Substitutions in a minibinder against a Legionella acetyltransferase

The target was a GNAT family acetyltransferase from Legionella.

Target sequence: MNLFLETKNLIITAPELADFNNLYALQTDADVMKYIGQGIRTETEIMAGLEKAMAHYKKYGFSLGCVFEKESTQFVGRAGLIYVAYNDSQPDIEVAYALHKTAWNKGYGLELAKTLITWGFQNIAIEKLVADVHPKNERSRRVLEKAGMNYVGMGTYENKEVAWYSISRKMI

Starting binder sequence: MSERQRELLEEGVDLREEIERRERDGEDPSEVIAELEVVHAEIQEELGQSLSFEALMVLLAKGVENGILKPRRR

Predicted complex (target, then binder):
Amino acid sequence: MNLFLETKNLIITAPELADFNNLYALQTDADVMKYIGQGIRTETEIMAGLEKAMAHYKKYGFSLGCVFEKESTQFVGRAGLIYVAYNDSQPDIEVAYALHKTAWNKGYGLELAKTLITWGFQNIAIEKLVADVHPKNERSRRVLEKAGMNYVGMGTYENKEVAWYSISRKMI
Amino acid sequence: MSERQRELLEEGVDLREEIERRERDGEDPSEVIAELEVVHAEIQEELGQSLSFEALMVLLAKGVENGILKPRRR
């Protein structure tokens, strides 16, 4: 049971099998999943994704983990850094977050994105970070822009059209 | 999780519960809070990782909720 990352109001824990019930609640919520991948997930898909996240964390020391609010200690989402689509045969690392609707409109998306970007450049030898977002997800696009990411074009992610964003390491 | 990590975390759970009991019953929790601060420092050393006191409270709550940690009554 490990802390991955702490922000002002939140923590991200390292992914573990005990996370399944929280991820089930998040990834079967149609409002949360409206703009994510193919939509709500089955139990099999949730478990497979959790196992990938755990293997990624074991190998690299970063991944997608459960997010908890410090004030309430409640589960509020999932966030982190992974090689795009868990494919470490290509160089790009993506910033990702998804919040339960009870945690929307508290500034948490921006808080997570900024802290993950800073952590990524400080701890990973990489020159840029990317993010993909559903083109109609205006809220998430604004969050990424406010976090300092720039729109770089349309592309595909798991057979879906997405808007790609990137941010480069700043020169010192 | 190491046996030492589990022991420290479960001690933290007991201390957190005692603080809550004292607060609920109108008793002074100060000495229990001081014990929990010592456990907080020991957990940080054992993990090799800095974490805030609030982050520790979340980890303790998560561990109990998930059945990984159990209260140890003295």

Every structure described here, and every gain, loss or tie in binding, was computed rather than measured.

The first round changed L to F at position 47, in the binder's second helix. Following this substitution, the complex was predicted to be far less stable. The leucine had only grazed the target's N2, and with phenylalanine the binder could not be placed reliably. So faint a contact did not explain so large a loss. The starting design remained the incumbent, the best so far and the basis for the next round.

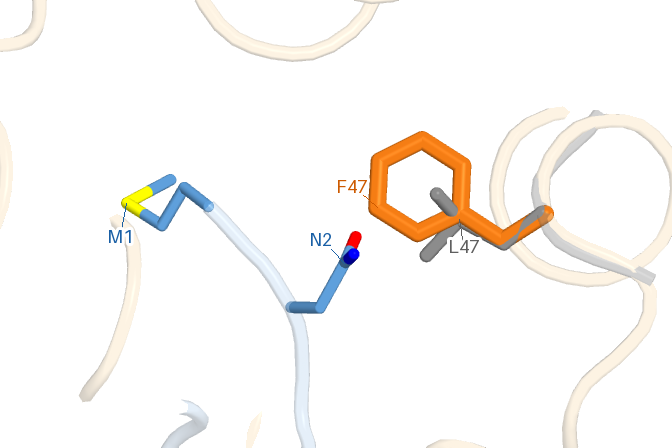
L to F at position 47, overlaid on the earlier pose, with the old side chain gray, the new one orange and target residues M1 and N2 blue. In every panel, a dashed line is a polar contact in that particular model; a bond that most other predictions lack is treated as absent in the text.

Round two changed G to D at position 63, in the third helix. Put simply, this made the binder stick more tightly in the prediction. Glycine had hardly reached the target's M1, whereas aspartate packed against it. That packing may have outweighed two apparent costs: the new negative charge lay near the target's E16, and the binder's K62 lost its salt bridge to the target's D19. The variant became the incumbent.

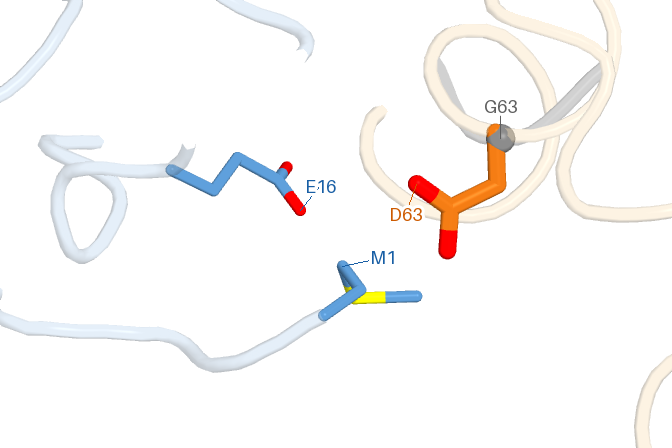
G to D at position 63, with target residues M1 and E16.

Round three changed L to A at position 59, also in the third helix. For this variant, the computed strength of binding shrank sharply. Leucine had rested against the target's M1 and I11, but alanine reached only M1. The binder's L56 picked up a contact with M1, which apparently could not replace the hydrophobic packing of the longer side chain. L59 was retained.

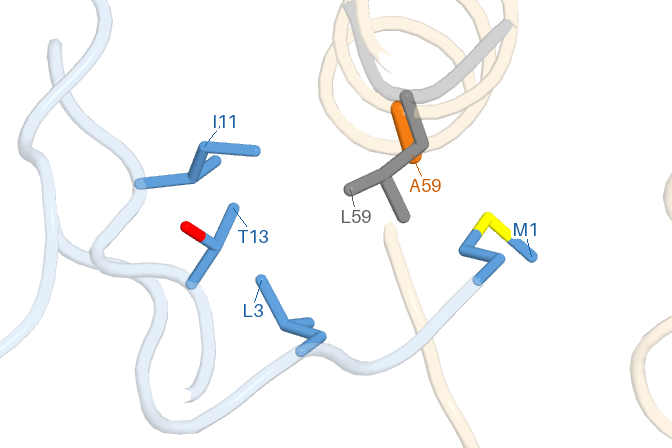
L to A at position 59, with target residues M1, L3, I11 and T13.

Round four changed A to L at position 55, a helical turn earlier. This variant was one to drop, as it was predicted to bind far worse. Alanine had lightly touched the target's E6 and I11, and leucine left no dependable binding arrangement. A light contact need not mean spare room: the methyl group may already have filled the available space.

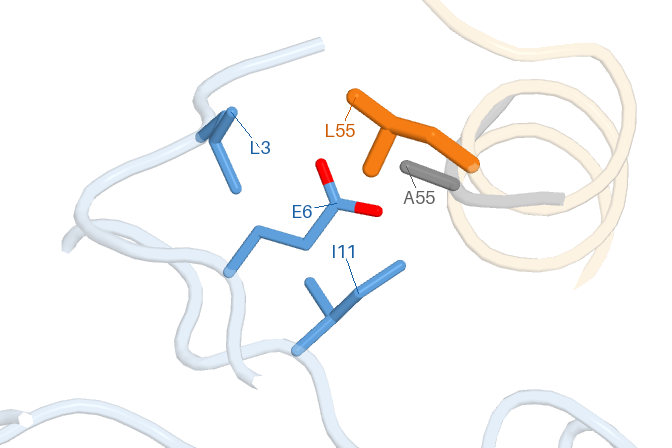
A to L at position 55, with target residues L3, E6 and I11.

Round five changed V to F at position 58, in the third helix. As a result, predicted affinity was lost. Valine had nestled among the target's I11, F68, K70 and T73, and phenylalanine kept all but K70. Nearby, the binder's L59 lost the target's I11, while its K62 lost both packing with T13 and the salt bridge to E16. The ring probably displaced these neighbors, at a cost that a new hydrogen bond from the binder's D63 to the target's M1 backbone did not repay. V58 stayed.

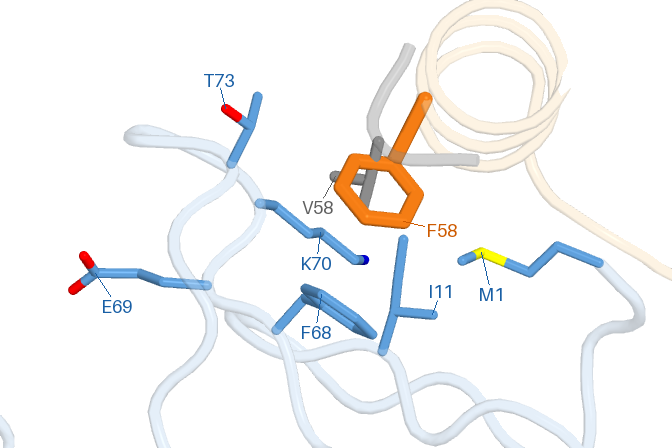
V to F at position 58, with target residues including I11, F68, K70 and T73.

Round six changed D to E at position 63. Set against the incumbent, the variant was inferior in modelled binding. Glutamate kept a negative charge near the target's E16 but gave up the packing against M1. The binder's K62 regained its salt bridge to the target's D19, yet the longer acid seemed to retain aspartate's repulsion without its fit. D63 was kept.

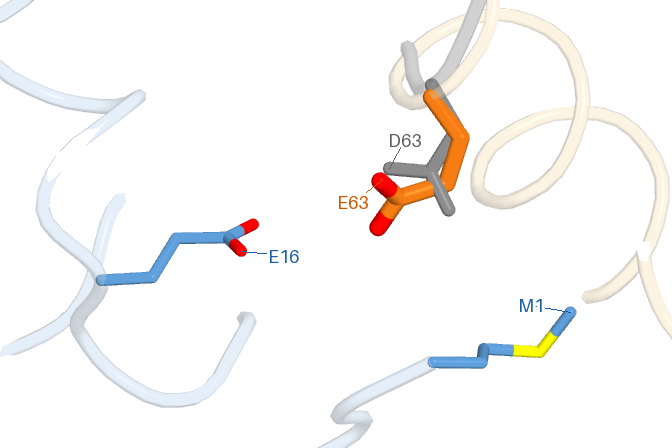
D to E at position 63, with target residues M1 and E16.

Round seven changed V to E at position 58. The modelled complex was much less stable afterward, and the substitution was discarded. No reliable placement of the binder emerged. Valine had occupied a largely nonpolar patch around the target's I11 and F68, where a carboxylate would probably have shed water with little compensation, even with the target's K70 nearby.

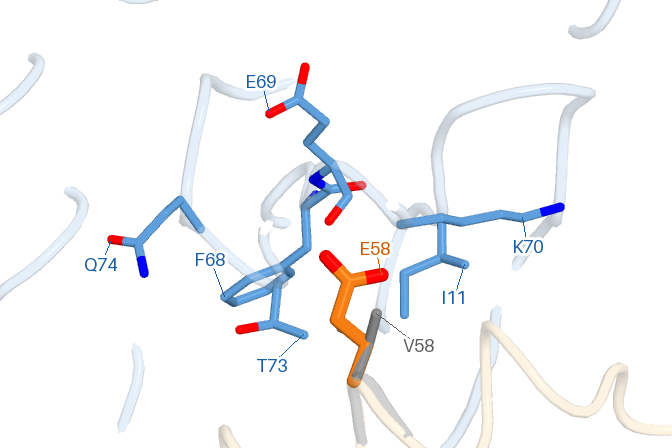
V to E at position 58, overlaid on the earlier pose, with target residues including I11, F68, K70 and T73.

Round eight changed D to N at position 63. In short, the binder was expected to stick less tightly. Asparagine removed the charge but only brushed the target's M1 and E16, and the salt bridge from the binder's K62 to the target's D19 returned. Among the residues tried here, only aspartate had packed against M1, which suggested that this fit mattered more than relieving repulsion or restoring the bridge. The incumbent stood.

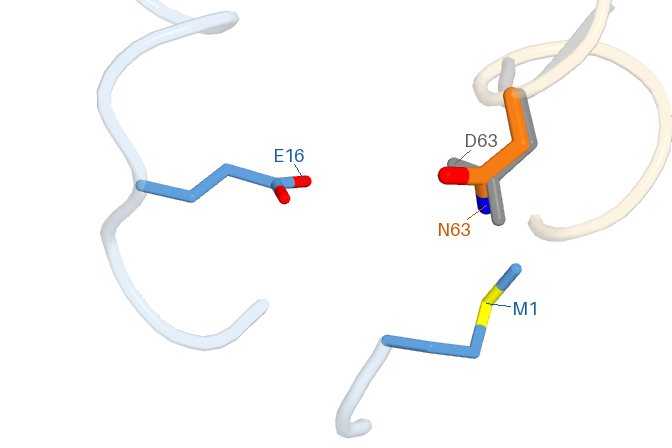
D to N at position 63, with target residues M1 and E16.

Round nine changed K to M at position 62, in the third helix. The predicted strength of binding fell steeply. Methionine preserved lysine's packing against the target's T13 and F68 but could not form its salt bridge to E16. Because the nonpolar contacts survived, the comparison pointed to the charged tip as an important part of the side chain. K62 was retained.

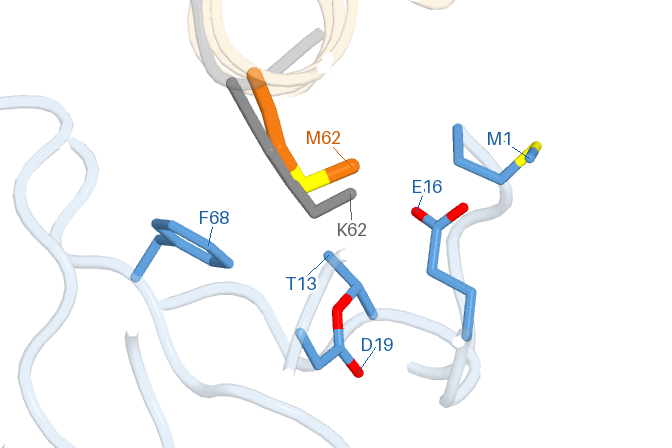
K to M at position 62, with target residues including T13, E16, D19 and F68.

Round ten changed S to E at position 52, in the loop before the third helix. The variant was rejected, with far worse computed binding. Serine had hydrogen bonded to the target's E6 through both backbone and side chain, whereas the variant had no convincing bound position. Glutamate replaced a small hydrogen bond donor with a longer acid that E6 would probably repel.

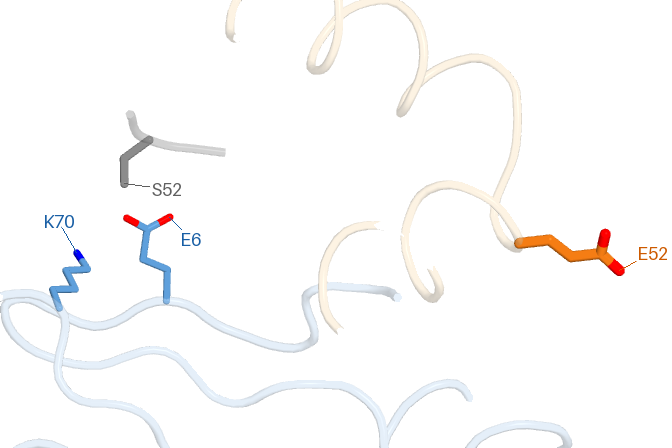
S to E at position 52, overlaid on the earlier pose, with target residues E6 and K70.

Round eleven changed L to F at position 47 again, now in the incumbent carrying D63. As a result, predicted affinity was gained. Leucine had made no consistent target contact in this design, but phenylalanine packed against the target's M1, and the binder's I43 joined it. Only position 63 distinguished this variant from that of the first round, so D63 may have helped settle M1 where the ring could reach it. The same substitution thus had opposite effects in different backgrounds. F47 and D63 were carried forward together.

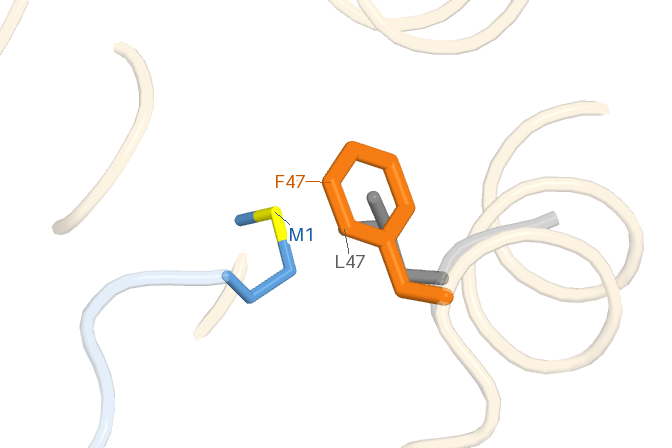
L to F at position 47, with target residue M1.

Round twelve changed E to R at position 65, in the third helix. Compared with the incumbent, the variant showed superior predicted binding. Glutamate had had no steady partner, whereas arginine hydrogen bonded to both the backbone and the side chain of the target's T73. Its long reach and donor-rich guanidinium group plausibly suited those oxygen atoms. R65 joined F47 and D63 in the new incumbent.

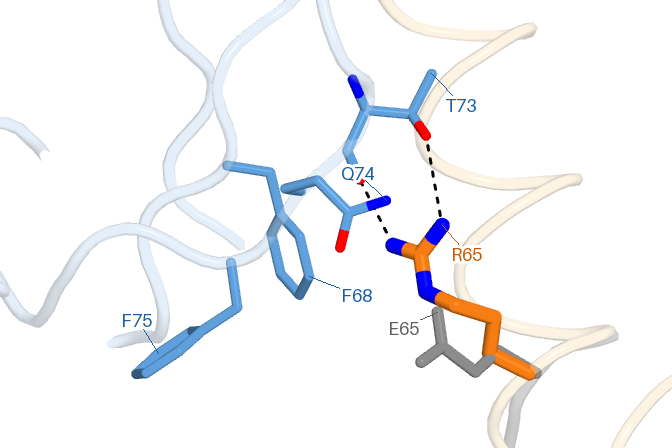
E to R at position 65, with target residues F68, T73, Q74 and F75.

Round thirteen changed L to E at position 59. Following the substitution, the computed complex was far less stable. Leucine's packing against the target's M1 and I11 vanished, and glutamate found no lasting contact. The binder shifted, and its K62 lost a hydrogen bond to the target's N2 that had appeared alongside R65. Together with the alanine result, this suggested a need for both bulk and nonpolar character. L59 stayed.

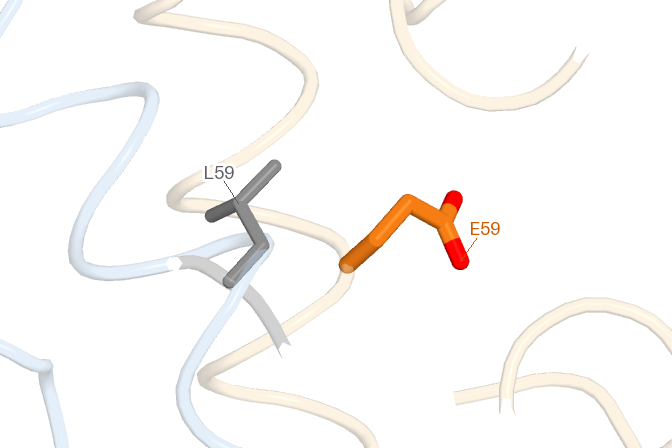
L to E at position 59, with the old binder overlaid on the new pose and no target residue near enough to draw.

Round fourteen changed Q to E at position 49, in the loop after the second helix. Put simply, the binder was predicted to stick about as before. Glutamine's hydrogen bond to the backbone of the target's L3 disappeared, and glutamate merely skimmed M1. That bond may have been worth little, as often happens when water can supply an equivalent partner. The incumbent was unchanged.

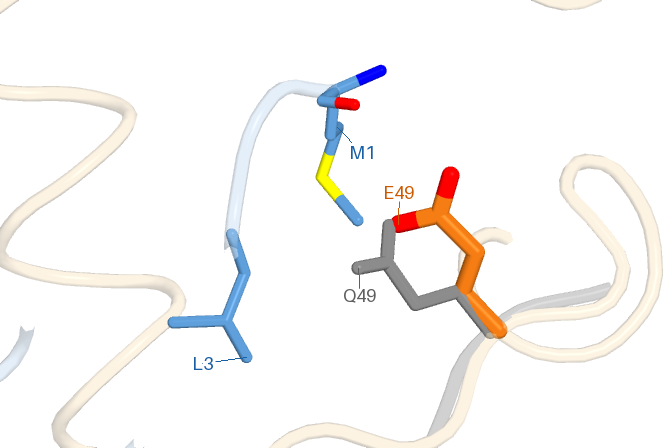
Q to E at position 49, with target residues M1 and L3.

Round fifteen changed S to Q at position 52. For this variant, the modelled strength of binding shrank greatly. Where serine had held the target's E6, glutamine yielded no trustworthy arrangement of the complex. Since glutamine is neutral, repulsion alone could not account for both losses at this position. More likely, the close approach to E6 required serine's short side chain, which was kept.

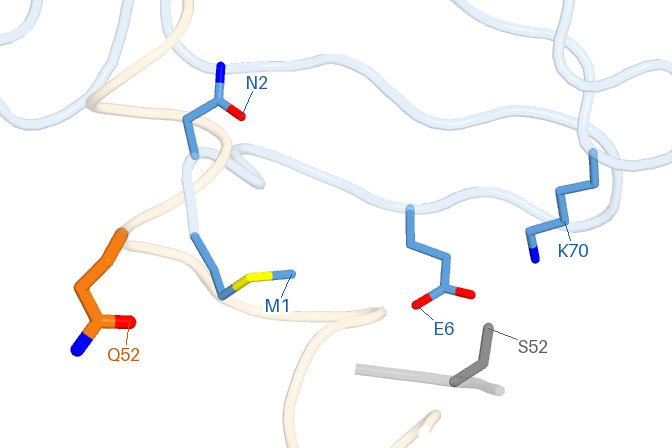
S to Q at position 52, overlaid on the earlier pose, with target residues M1, N2, E6 and K70.

Round sixteen changed A to K at position 55. The variant was dropped, its predicted binding being far worse. Lysine might in principle have paired with the target's E6, beside which alanine had sat, but the binder could no longer be positioned with confidence. Both a nonpolar and a charged replacement had now fared badly, making size the likeliest common cause.

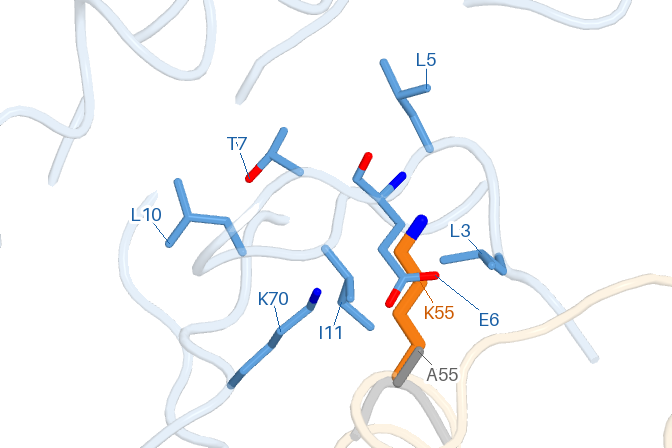
A to K at position 55, overlaid on the earlier pose, with target residues including L3, E6, I11 and K70.

Round seventeen changed R to L at position 65. Much predicted affinity was lost as a result. Leucine's side chain could not reproduce arginine's hydrogen bonds to the target's T73 and made no regular contact of its own. This supported the inference that polar bonding, rather than mere removal of the original glutamate, underlay the gain in round twelve. R65 was retained.

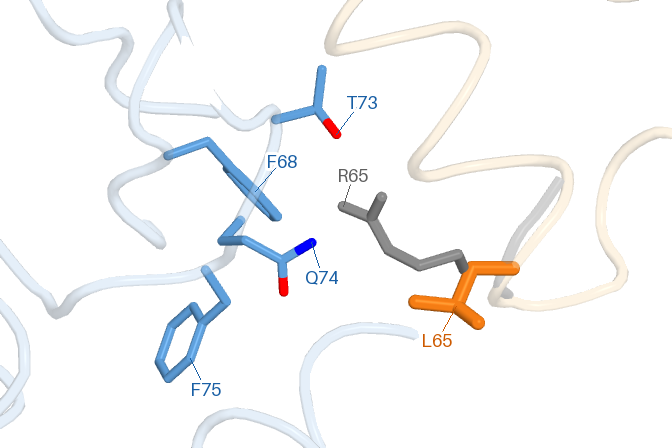
R to L at position 65, with target residues F68, T73, Q74 and F75.

Round eighteen changed Q to M at position 49. Set against the incumbent, the variant was practically indistinguishable in computed binding. Methionine traded the hydrogen bond to the target's L3 backbone for packing against M1. With an amide, an acid and a nonpolar side chain all performing similarly, the position appeared tolerant. Q49 remained.

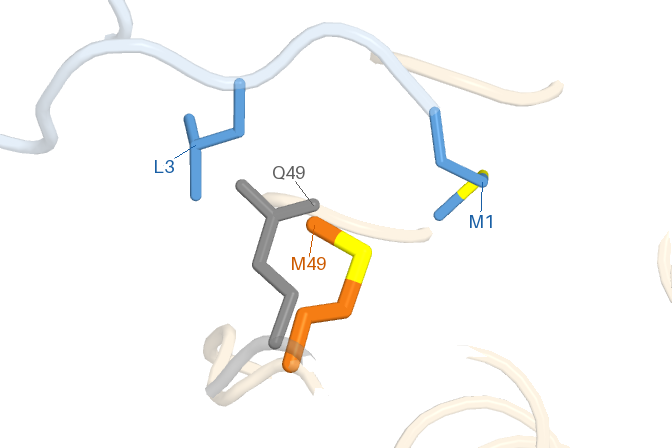
Q to M at position 49, with target residues M1 and L3.

The best design overall was the incumbent from round twelve, which combined G to D at position 63, L to F at position 47 and E to R at position 65. It was predicted to bind far better than the starting design, and its interface was modelled with confidence.

Final binder sequence: MSERQRELLEEGVDLREEIERRERDGEDPSEVIAELEVVHAEIQEEFGQSLSFEALMVLLAKDVRNGILKPRRR

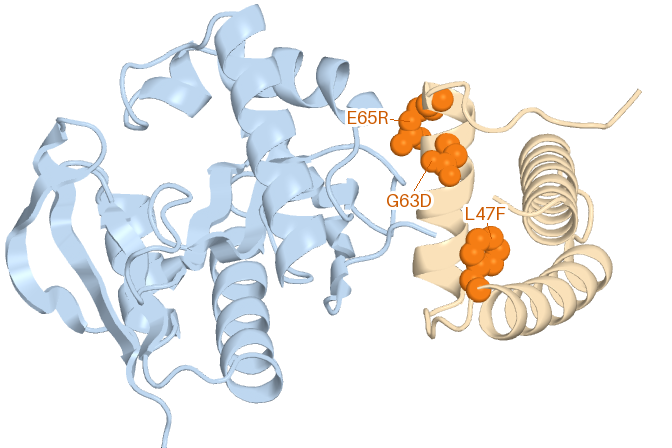
The whole final complex, with the target pale blue, the binder pale orange and the side chains that differ from the start as orange spheres.

Against this target, the predictions favored a closely fitted nonpolar center. The binder's compact V58 lay against the target's I11, F68, K70 and T73, and its L59 spanned I11 and M1. The binder's L9, I43 and F47 also gathered around the target's M1, although F47 helped only once D63 was present. Aspartate was the preferred residue at position 63, but its own packing with M1 was absent from the final model, so the reason remained uncertain.

Around that center, the predictions favored specific polar partners: a small serine at position 52 for the target's E6, a positive lysine at position 62 for its E16, and a hydrogen-bonding arginine at position 65 for its T73. Position 55 did best as alanine, while position 49 accepted varied chemistry. The changes to avoid were larger side chains at positions 52 and 55, acids at 58 and 59, an aromatic ring at 58, a shortened side chain at 59, and nonpolar replacements at 62 and 65.